The surface covered by this nanobody was a stretch of helices and connecting loops, dotted with methionines, tyrosines and charged side chains. It belonged to a putative host cell surface-exposed lipoprotein from Actinomycetota that contains an Ltp-like helix-turn-helix region. All structures and binding effects described here were computed, not measured.

Target sequence: MKPSPSPTVKTTSVKPSVKPSPSPTVKPSVKPSVKPSPKIIVKKETLSQKNAVKAAENYIRIMPFSRDGLIKQLKYEGYSTADATYAVDKLKIDYNKQALKAAETYLDMMAFSRSGLIKQLKYEGYTTKQATYAVDKVGL

Starting nanobody (VHH), numbered sequentially rather than by an antibody scheme: EVQLVESGGGLVQAGGSLGLSCSASGLLFSMYLMGWYRQAPGKQREFVARILSDIVIDYADTVKGRFTISRDNAKNTVYLQMNSLKPEDTAVYYCSSQLSRSLEYWGQGTLVTVSS

This is the structural model for those sequences.
Amino acid sequence: MKPSPSPTVKTTSVKPSVKPSPSPTVKPSVKPSVKPSPKIIVKKETLSQKNAVKAAENYIRIMPFSRDGLIKQLKYEGYSTADATYAVDKLKIDYNKQALKAAETYLDMMAFSRSGLIKQLKYEGYTTKQATYAVDKVGL
Amino acid sequence: EVQLVESGGGLVQAGGSLGLSCSASGLLFSMYLMGWYRQAPGKQREFVARILSDIVIDYADTVKGRFTISRDNAKNTVYLQMNSLKPEDTAVYYCSSQLSRSLEYWGQGTLVTVSS
């Protein structure tokens, strides 16, 4: 339904009672839908946004991602920056846990010093706090 | 889901150069450890080079200084530039992609023949 959040829709400030327009035909007692309609703040997801959310969920199920990395992955698939960002942020992903999973995967395949692993995680788009958390958790 | 396709193999004279590429499709592969391995007839497959990022690269001792691995994440492509080729570099070269210790993908291989 429509209830839109738009404030500018009331640019016409003319009230009927202030303009005595001789409009003799009154609208019969049509049931006014005076329900307090929700003001335009209703945020309805588009199909493209819903699809982006599903894609993001599938990607984090397969492997860990930083926020920026997941956005890039969705854009690689063809989602707009806006839809990718919306989807990734809607999921409320714990990027400390993502960074930890990434650190564990890297250490399983190769040796790293503490500073080297932090640098690699930041290269993949994790923040310094997320990378440091992950590297602390794996005991480096 | 990940598919790897090598190209660039062929016949080359000793001392020559050859560039291999490996195109990956599927996930954006910046997190993947990408590598090149080779197998000569009658021998076990051996490691050649691997790359995780511009700062995390390993080479086998037998190719250091002659081969260079690189990646272009925007194109999902990994390259192996081979210089100063020797007859013992003759092998089928395979591209590999590893997401974890238990998830690994391989290409079909491309033949490199180095004649003396």

Each design was built on the best design so far and compared with it, beginning with Ser30→Gly in the binder's CDR1. Predicted engagement of the target was essentially unchanged. Serine had only grazed the target's Glu124, and glycine did the same, so the hydroxyl probably contributed little.

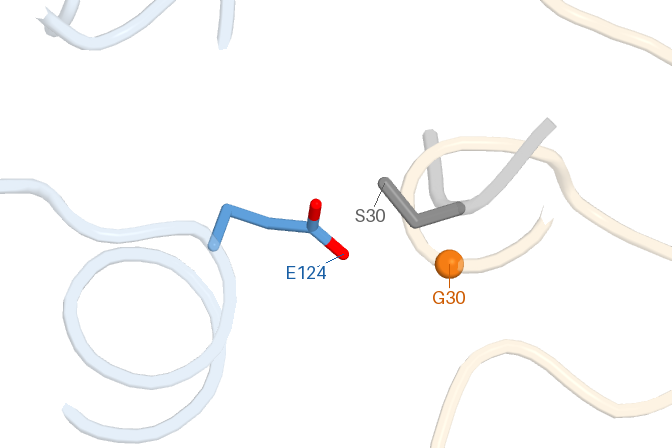
Ser30→Gly beside target Glu124, with the old side chain in gray, the new residue in orange and the target in blue. The close-ups each come from a single predicted structure, whose polar contacts are dashed; a bond that most other predictions lack is treated as absent in the text.

Also in CDR1, Leu28→Glu gave a variant whose predicted binding was impaired. Leucine had rested against the target's Gln73, whereas the glutamate design could not be placed reliably on the target. A charge may have been unwelcome where a nonpolar side chain had packed.

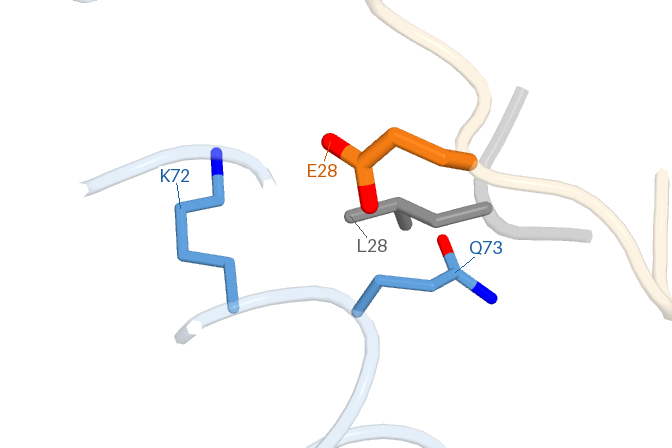
Leu28→Glu with target Lys72 and Gln73.

Introduced into CDR2, Ser53→Glu compromised the computed affinity. Serine had hydrogen-bonded to the target's Gln120 and lain against its Tyr123. No dependable binding mode emerged for the variant, but a long, charged side chain would plausibly struggle to reproduce that close polar contact.

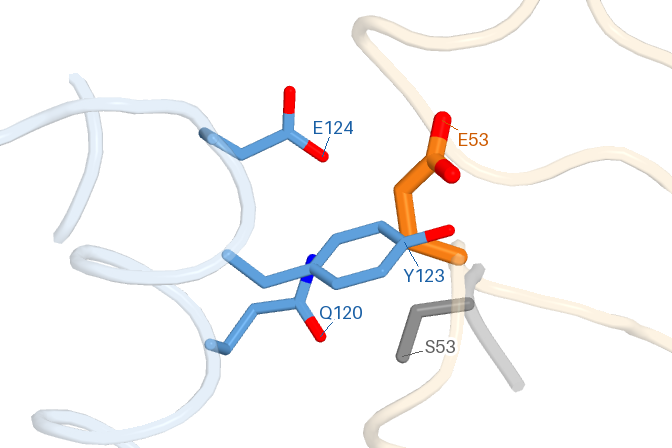
Ser53→Glu, laid onto the earlier design's pose, with target Gln120, Tyr123 and Glu124.

With Leu28→Gln and Ser53→Phe together, the binder was predicted to hold the target less tightly. The pair made a nonpolar contact residue polar and removed the hydroxyl that had bonded to target Gln120. The complex was too uncertain to interpret, and either mutation could have been responsible.

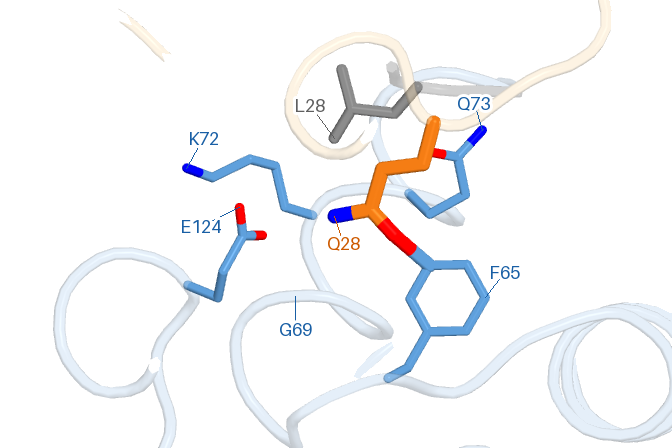
Leu28→Gln with target Phe65, Gly69, Lys72, Gln73 and Glu124.

Met31→Lys in CDR1, combined with Ser100→Gly in CDR3, seemed to enhance the modelled affinity greatly. Methionine had packed against the target's Met63. Lysine kept that contact, reached Phe65 and hydrogen-bonded to the backbone of Pro64, a fitting use of a hydrocarbon stem tipped with a donor. Gly100, like the serine, only brushed target Thr105 and Met109, and now Asp108 too.

The binder also shifted, bringing its Asp54 into a hydrogen bond with target Tyr123 and its Ile55 against the same residue, while framework Asn76 let go of target Tyr76. The lysine offered the more visible explanation, but the two mutations were not separated. Both were carried forward in the best design so far.

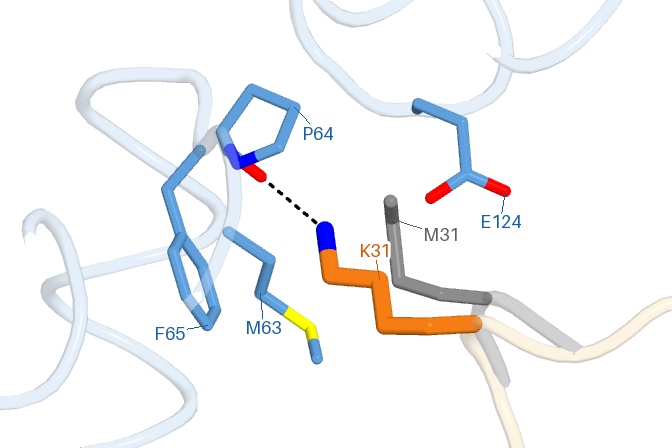
Met31→Lys, with the old binder laid onto the new pose, near target Met63, Pro64, Phe65 and Glu124.

In the Gly100→Tyr design, predicted engagement waned sharply. Where glycine had made only glancing contact, the ring pressed against the target's Met63 and Thr105, but the binder moved and its Leu33 lost target Met110. The added bulk apparently could not be housed without disturbing packing elsewhere.

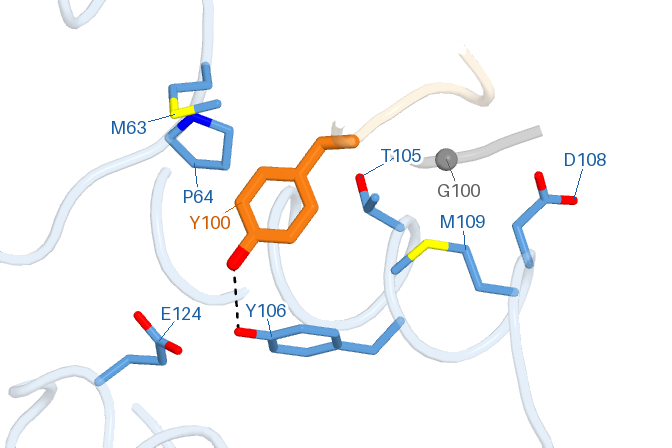
Gly100→Tyr among target residues including Met63, Thr105, Asp108 and Met109.

The Asp54→Glu variant, in CDR2, was about unchanged in predicted binding. Aspartate had both hydrogen-bonded to and leaned on the target's Tyr123, while glutamate kept just the hydrogen bond in a shifted pose. The extra methylene brought no evident benefit, so aspartate stayed.

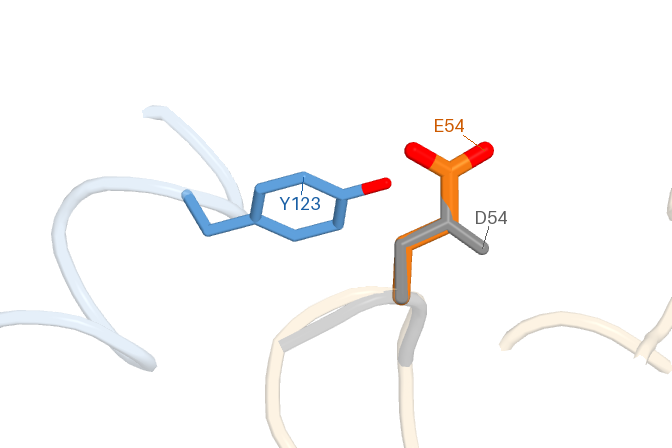
Asp54→Glu beside target Tyr123.

Introduced together, Leu33→Ser in CDR1 and Ser53→Arg in CDR2 severely compromised the expected affinity. Leucine had covered the target's Met109 and Met110, a job poorly suited to serine, and arginine put a bulky charge where a hydroxyl had met target Gln120. There was no trustworthy model of the complex, and the two effects could not be disentangled.

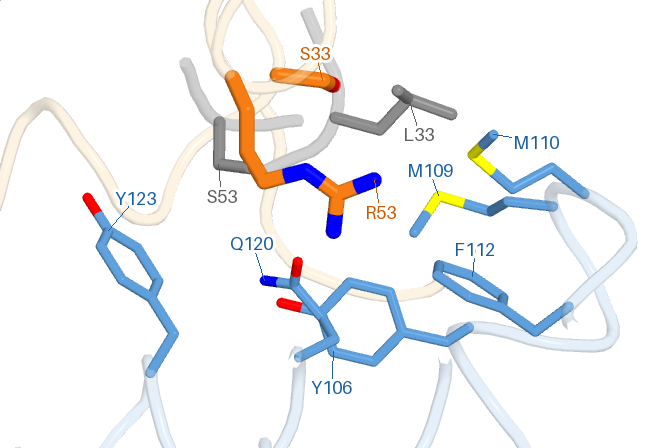
Leu33→Ser and Ser53→Arg with target residues including Met109, Met110, Gln120 and Tyr123.

With Leu99→Tyr in CDR3, the binder was predicted to bind more tightly. Tyrosine touched the same target residues as leucine had, Met63 and Thr105, while the pose adjusted and the binder's Tyr32 regained a contact with Met63 seen in the starting design. A broad ring probably suited the flexible, polarizable methionine better. This became the best design so far.

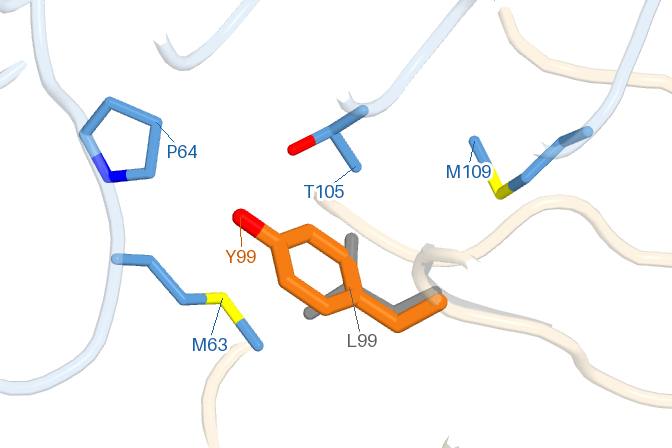
Leu99→Tyr with target Met63, Pro64, Thr105 and Met109.

At the same position, Tyr99→Trp seemed to enhance the computed affinity. The indole retained the target's Met63 and Thr105 and extended to Pro64, Tyr106 and Met109, while the binder's Leu28 picked up target Ile62. The larger ring likely helped by spanning two neighbouring hydrophobic patches. Tryptophan was carried forward.

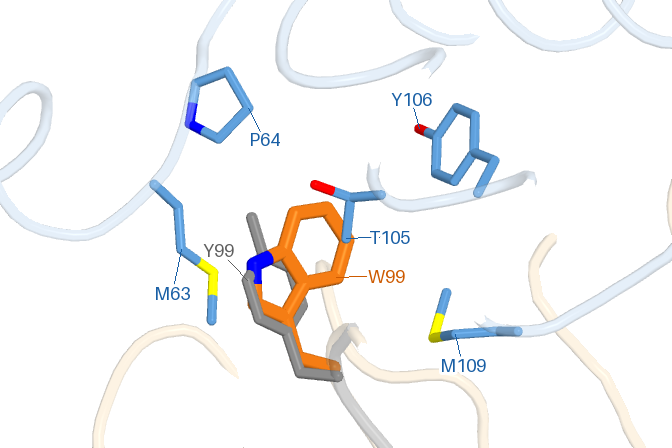
Tyr99→Trp with target Met63, Pro64, Thr105, Tyr106 and Met109.

After Arg50→Gly in CDR2, modelled engagement of the target weakened. Arginine had lain against the target's Met110, and glycine made no consistent contact. The arginine had formed no salt bridge with the target, so the loss probably reflected missing packing, perhaps along with a looser backbone.

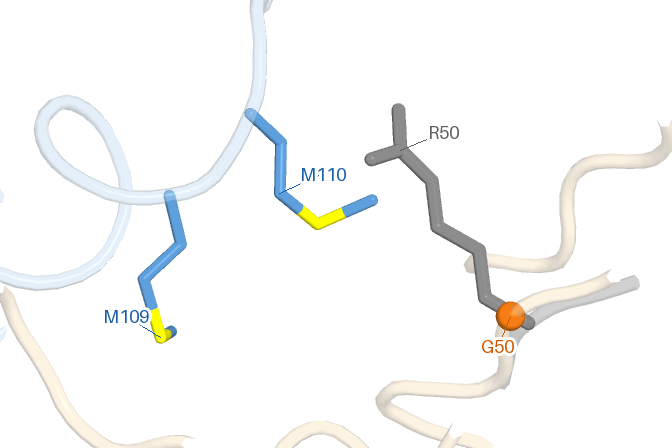
Arg50→Gly near target Met109 and Met110.

The design pairing Arg50→Lys with Leu52→Ile, both in CDR2, was badly impaired in predicted binding. Lysine still met the target's Met110. Isoleucine kept leucine's contacts with target Tyr106 and Met110 but exchanged Gln120 for Phe112. As the binder shifted, its Leu28 lost target Ile62 and Gln73, and its Asp54 stopped packing against Tyr123. Branching nearer the backbone at position 52 may have altered the fit, although this design alone could not assign the blame.

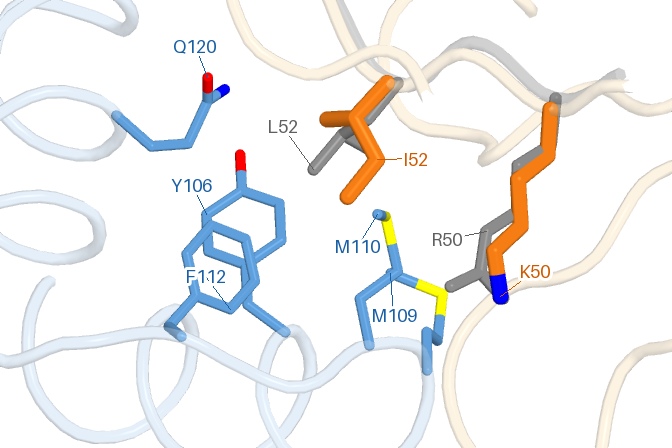
Arg50→Lys and Leu52→Ile with target Tyr106, Met109, Met110, Phe112 and Gln120.

Introduced on its own, Leu52→Phe gave a much lower predicted affinity. The ring kept all of leucine's partners and added the target's Met109, but the binder's Trp99 lost that same methionine. The two aromatics may have competed for space, so that extra hydrophobic bulk came at a neighbour's expense.

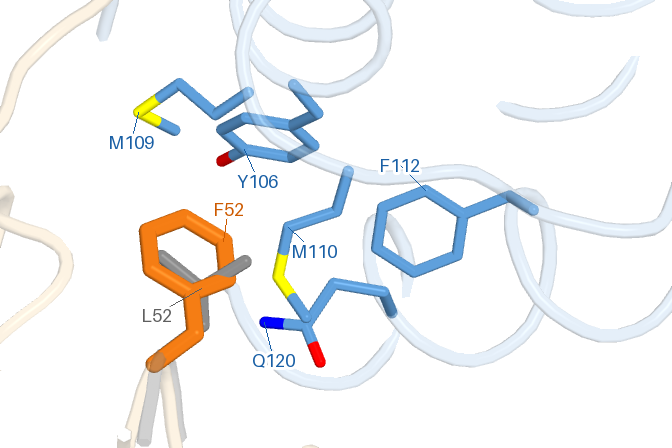
Leu52→Phe with target Tyr106, Met109, Met110, Phe112 and Gln120.

With Leu33→Lys and Gly100→Thr, the binder was expected to bind far less tightly, and no convincing pose was found. Lysine brought a charge to the position facing target Met109 and Met110, while threonine added a branched side chain where glycine had skimmed the surface. Either could have spoiled the fit.

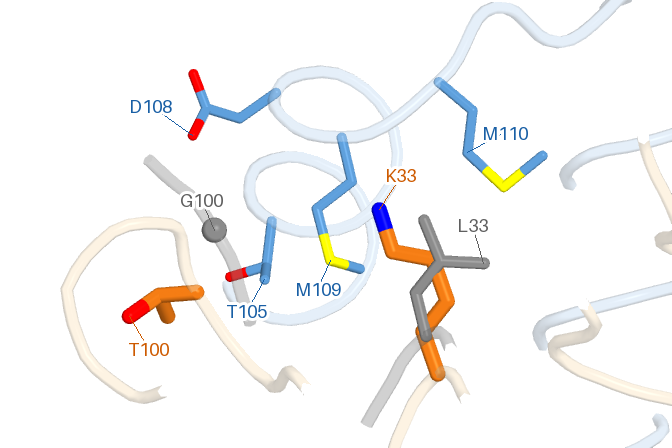
Leu33→Lys and Gly100→Thr with target Thr105, Asp108, Met109 and Met110.

Leu28→Phe, together with the reversion Lys31→Met, seemed to diminish the computed affinity greatly. Phenylalanine kept leucine's contacts with the target's Tyr59, Ile62, Met63 and Phe65 but lost Gln73. Methionine still lay against Met63 and Phe65, yet could not donate a hydrogen bond to the Pro64 backbone. That was consistent with a valuable role for the lysine's amino group, without isolating it.

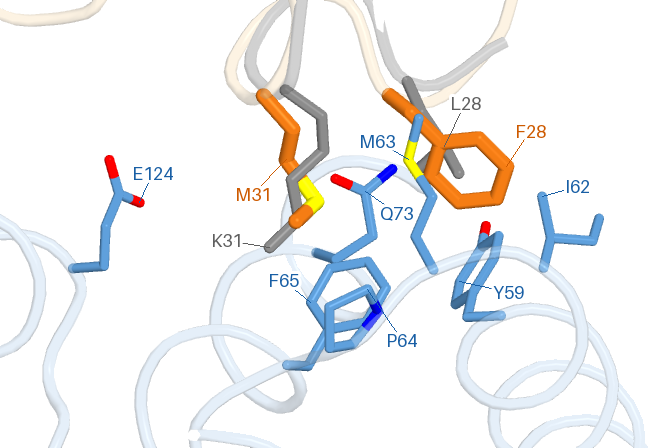
Leu28→Phe and Lys31→Met with target residues including Tyr59, Ile62, Met63, Pro64, Phe65 and Gln73.

For the CDR2 pair Arg50→Lys and Asp58→Asn, predicted engagement stayed about level, and neither mutation was kept. Lysine took over arginine's packing against target Met110, which position 58 only grazed before and after. This tolerance of lysine suggested that isoleucine had been the main problem in the earlier pairing with Leu52→Ile.

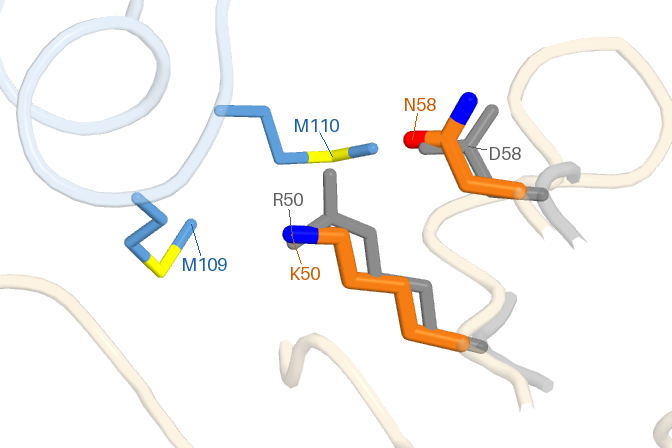
Arg50→Lys and Asp58→Asn near target Met109 and Met110.

The Leu28→Tyr variant was impaired in modelled binding. Like phenylalanine, tyrosine contacted the target's Tyr59, Ile62, Met63 and Phe65 but gave up Gln73. This patch appeared to fit a branched aliphatic side chain better than a flat ring.

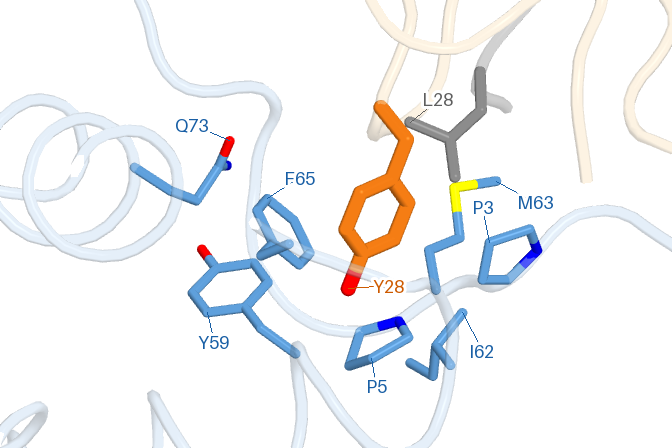
Leu28→Tyr with target residues including Tyr59, Ile62, Met63, Phe65 and Gln73.

The best design overall carried Met31→Lys, Leu99→Trp (by way of tyrosine) and Ser100→Gly. Its interface was modelled with confidence, and it was predicted to bind far better than the starting nanobody.

Final sequence: EVQLVESGGGLVQAGGSLGLSCSASGLLFSKYLMGWYRQAPGKQREFVARILSDIVIDYADTVKGRFTISRDNAKNTVYLQMNSLKPEDTAVYYCSSQWGRSLEYWGQGTLVTVSS

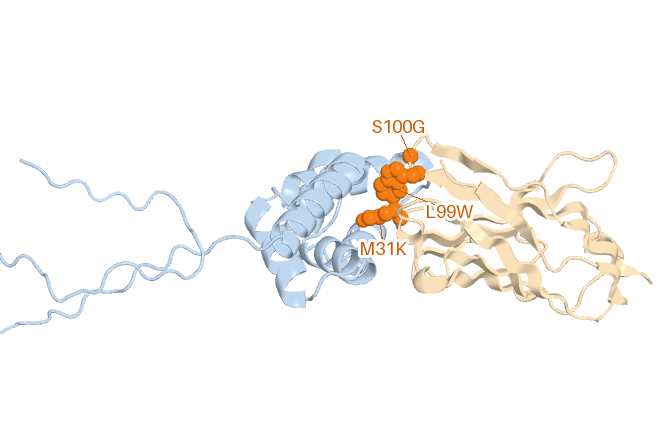
The whole final complex, with the target in pale blue, the binder in pale orange and the side chains that differ from the start as orange spheres.

Taken together, the predictions favored a binder that closely covered the target's Met63, Met109 and Met110. A large aromatic at binder position 99, best of all tryptophan, bridged Met63 and Met109. Lys31, bonded to the target's Pro64 backbone, was favored in combination with Gly100. Leucines at binder positions 28, 33 and 52 supplied nonpolar packing, supported by a long side chain, arginine or lysine, at 50. Toward target Gln120 and Tyr123, the preference was for a small hydrogen-bonding serine at 53, with either acidic residue acceptable at 54. The binder's Arg101 also formed a salt bridge with target Asp108, though its importance was never tested.

The predictions argued against aromatic rings at binder positions 28, 52 and 100, an acid at 28 or 53, and removal of the side chain at 50. Polar replacements at 33 and other bulky residues at 53 also fared poorly, although only in double mutants. Added bulk paid off at 99, where it extended the packing, and was disfavored where it displaced existing contacts.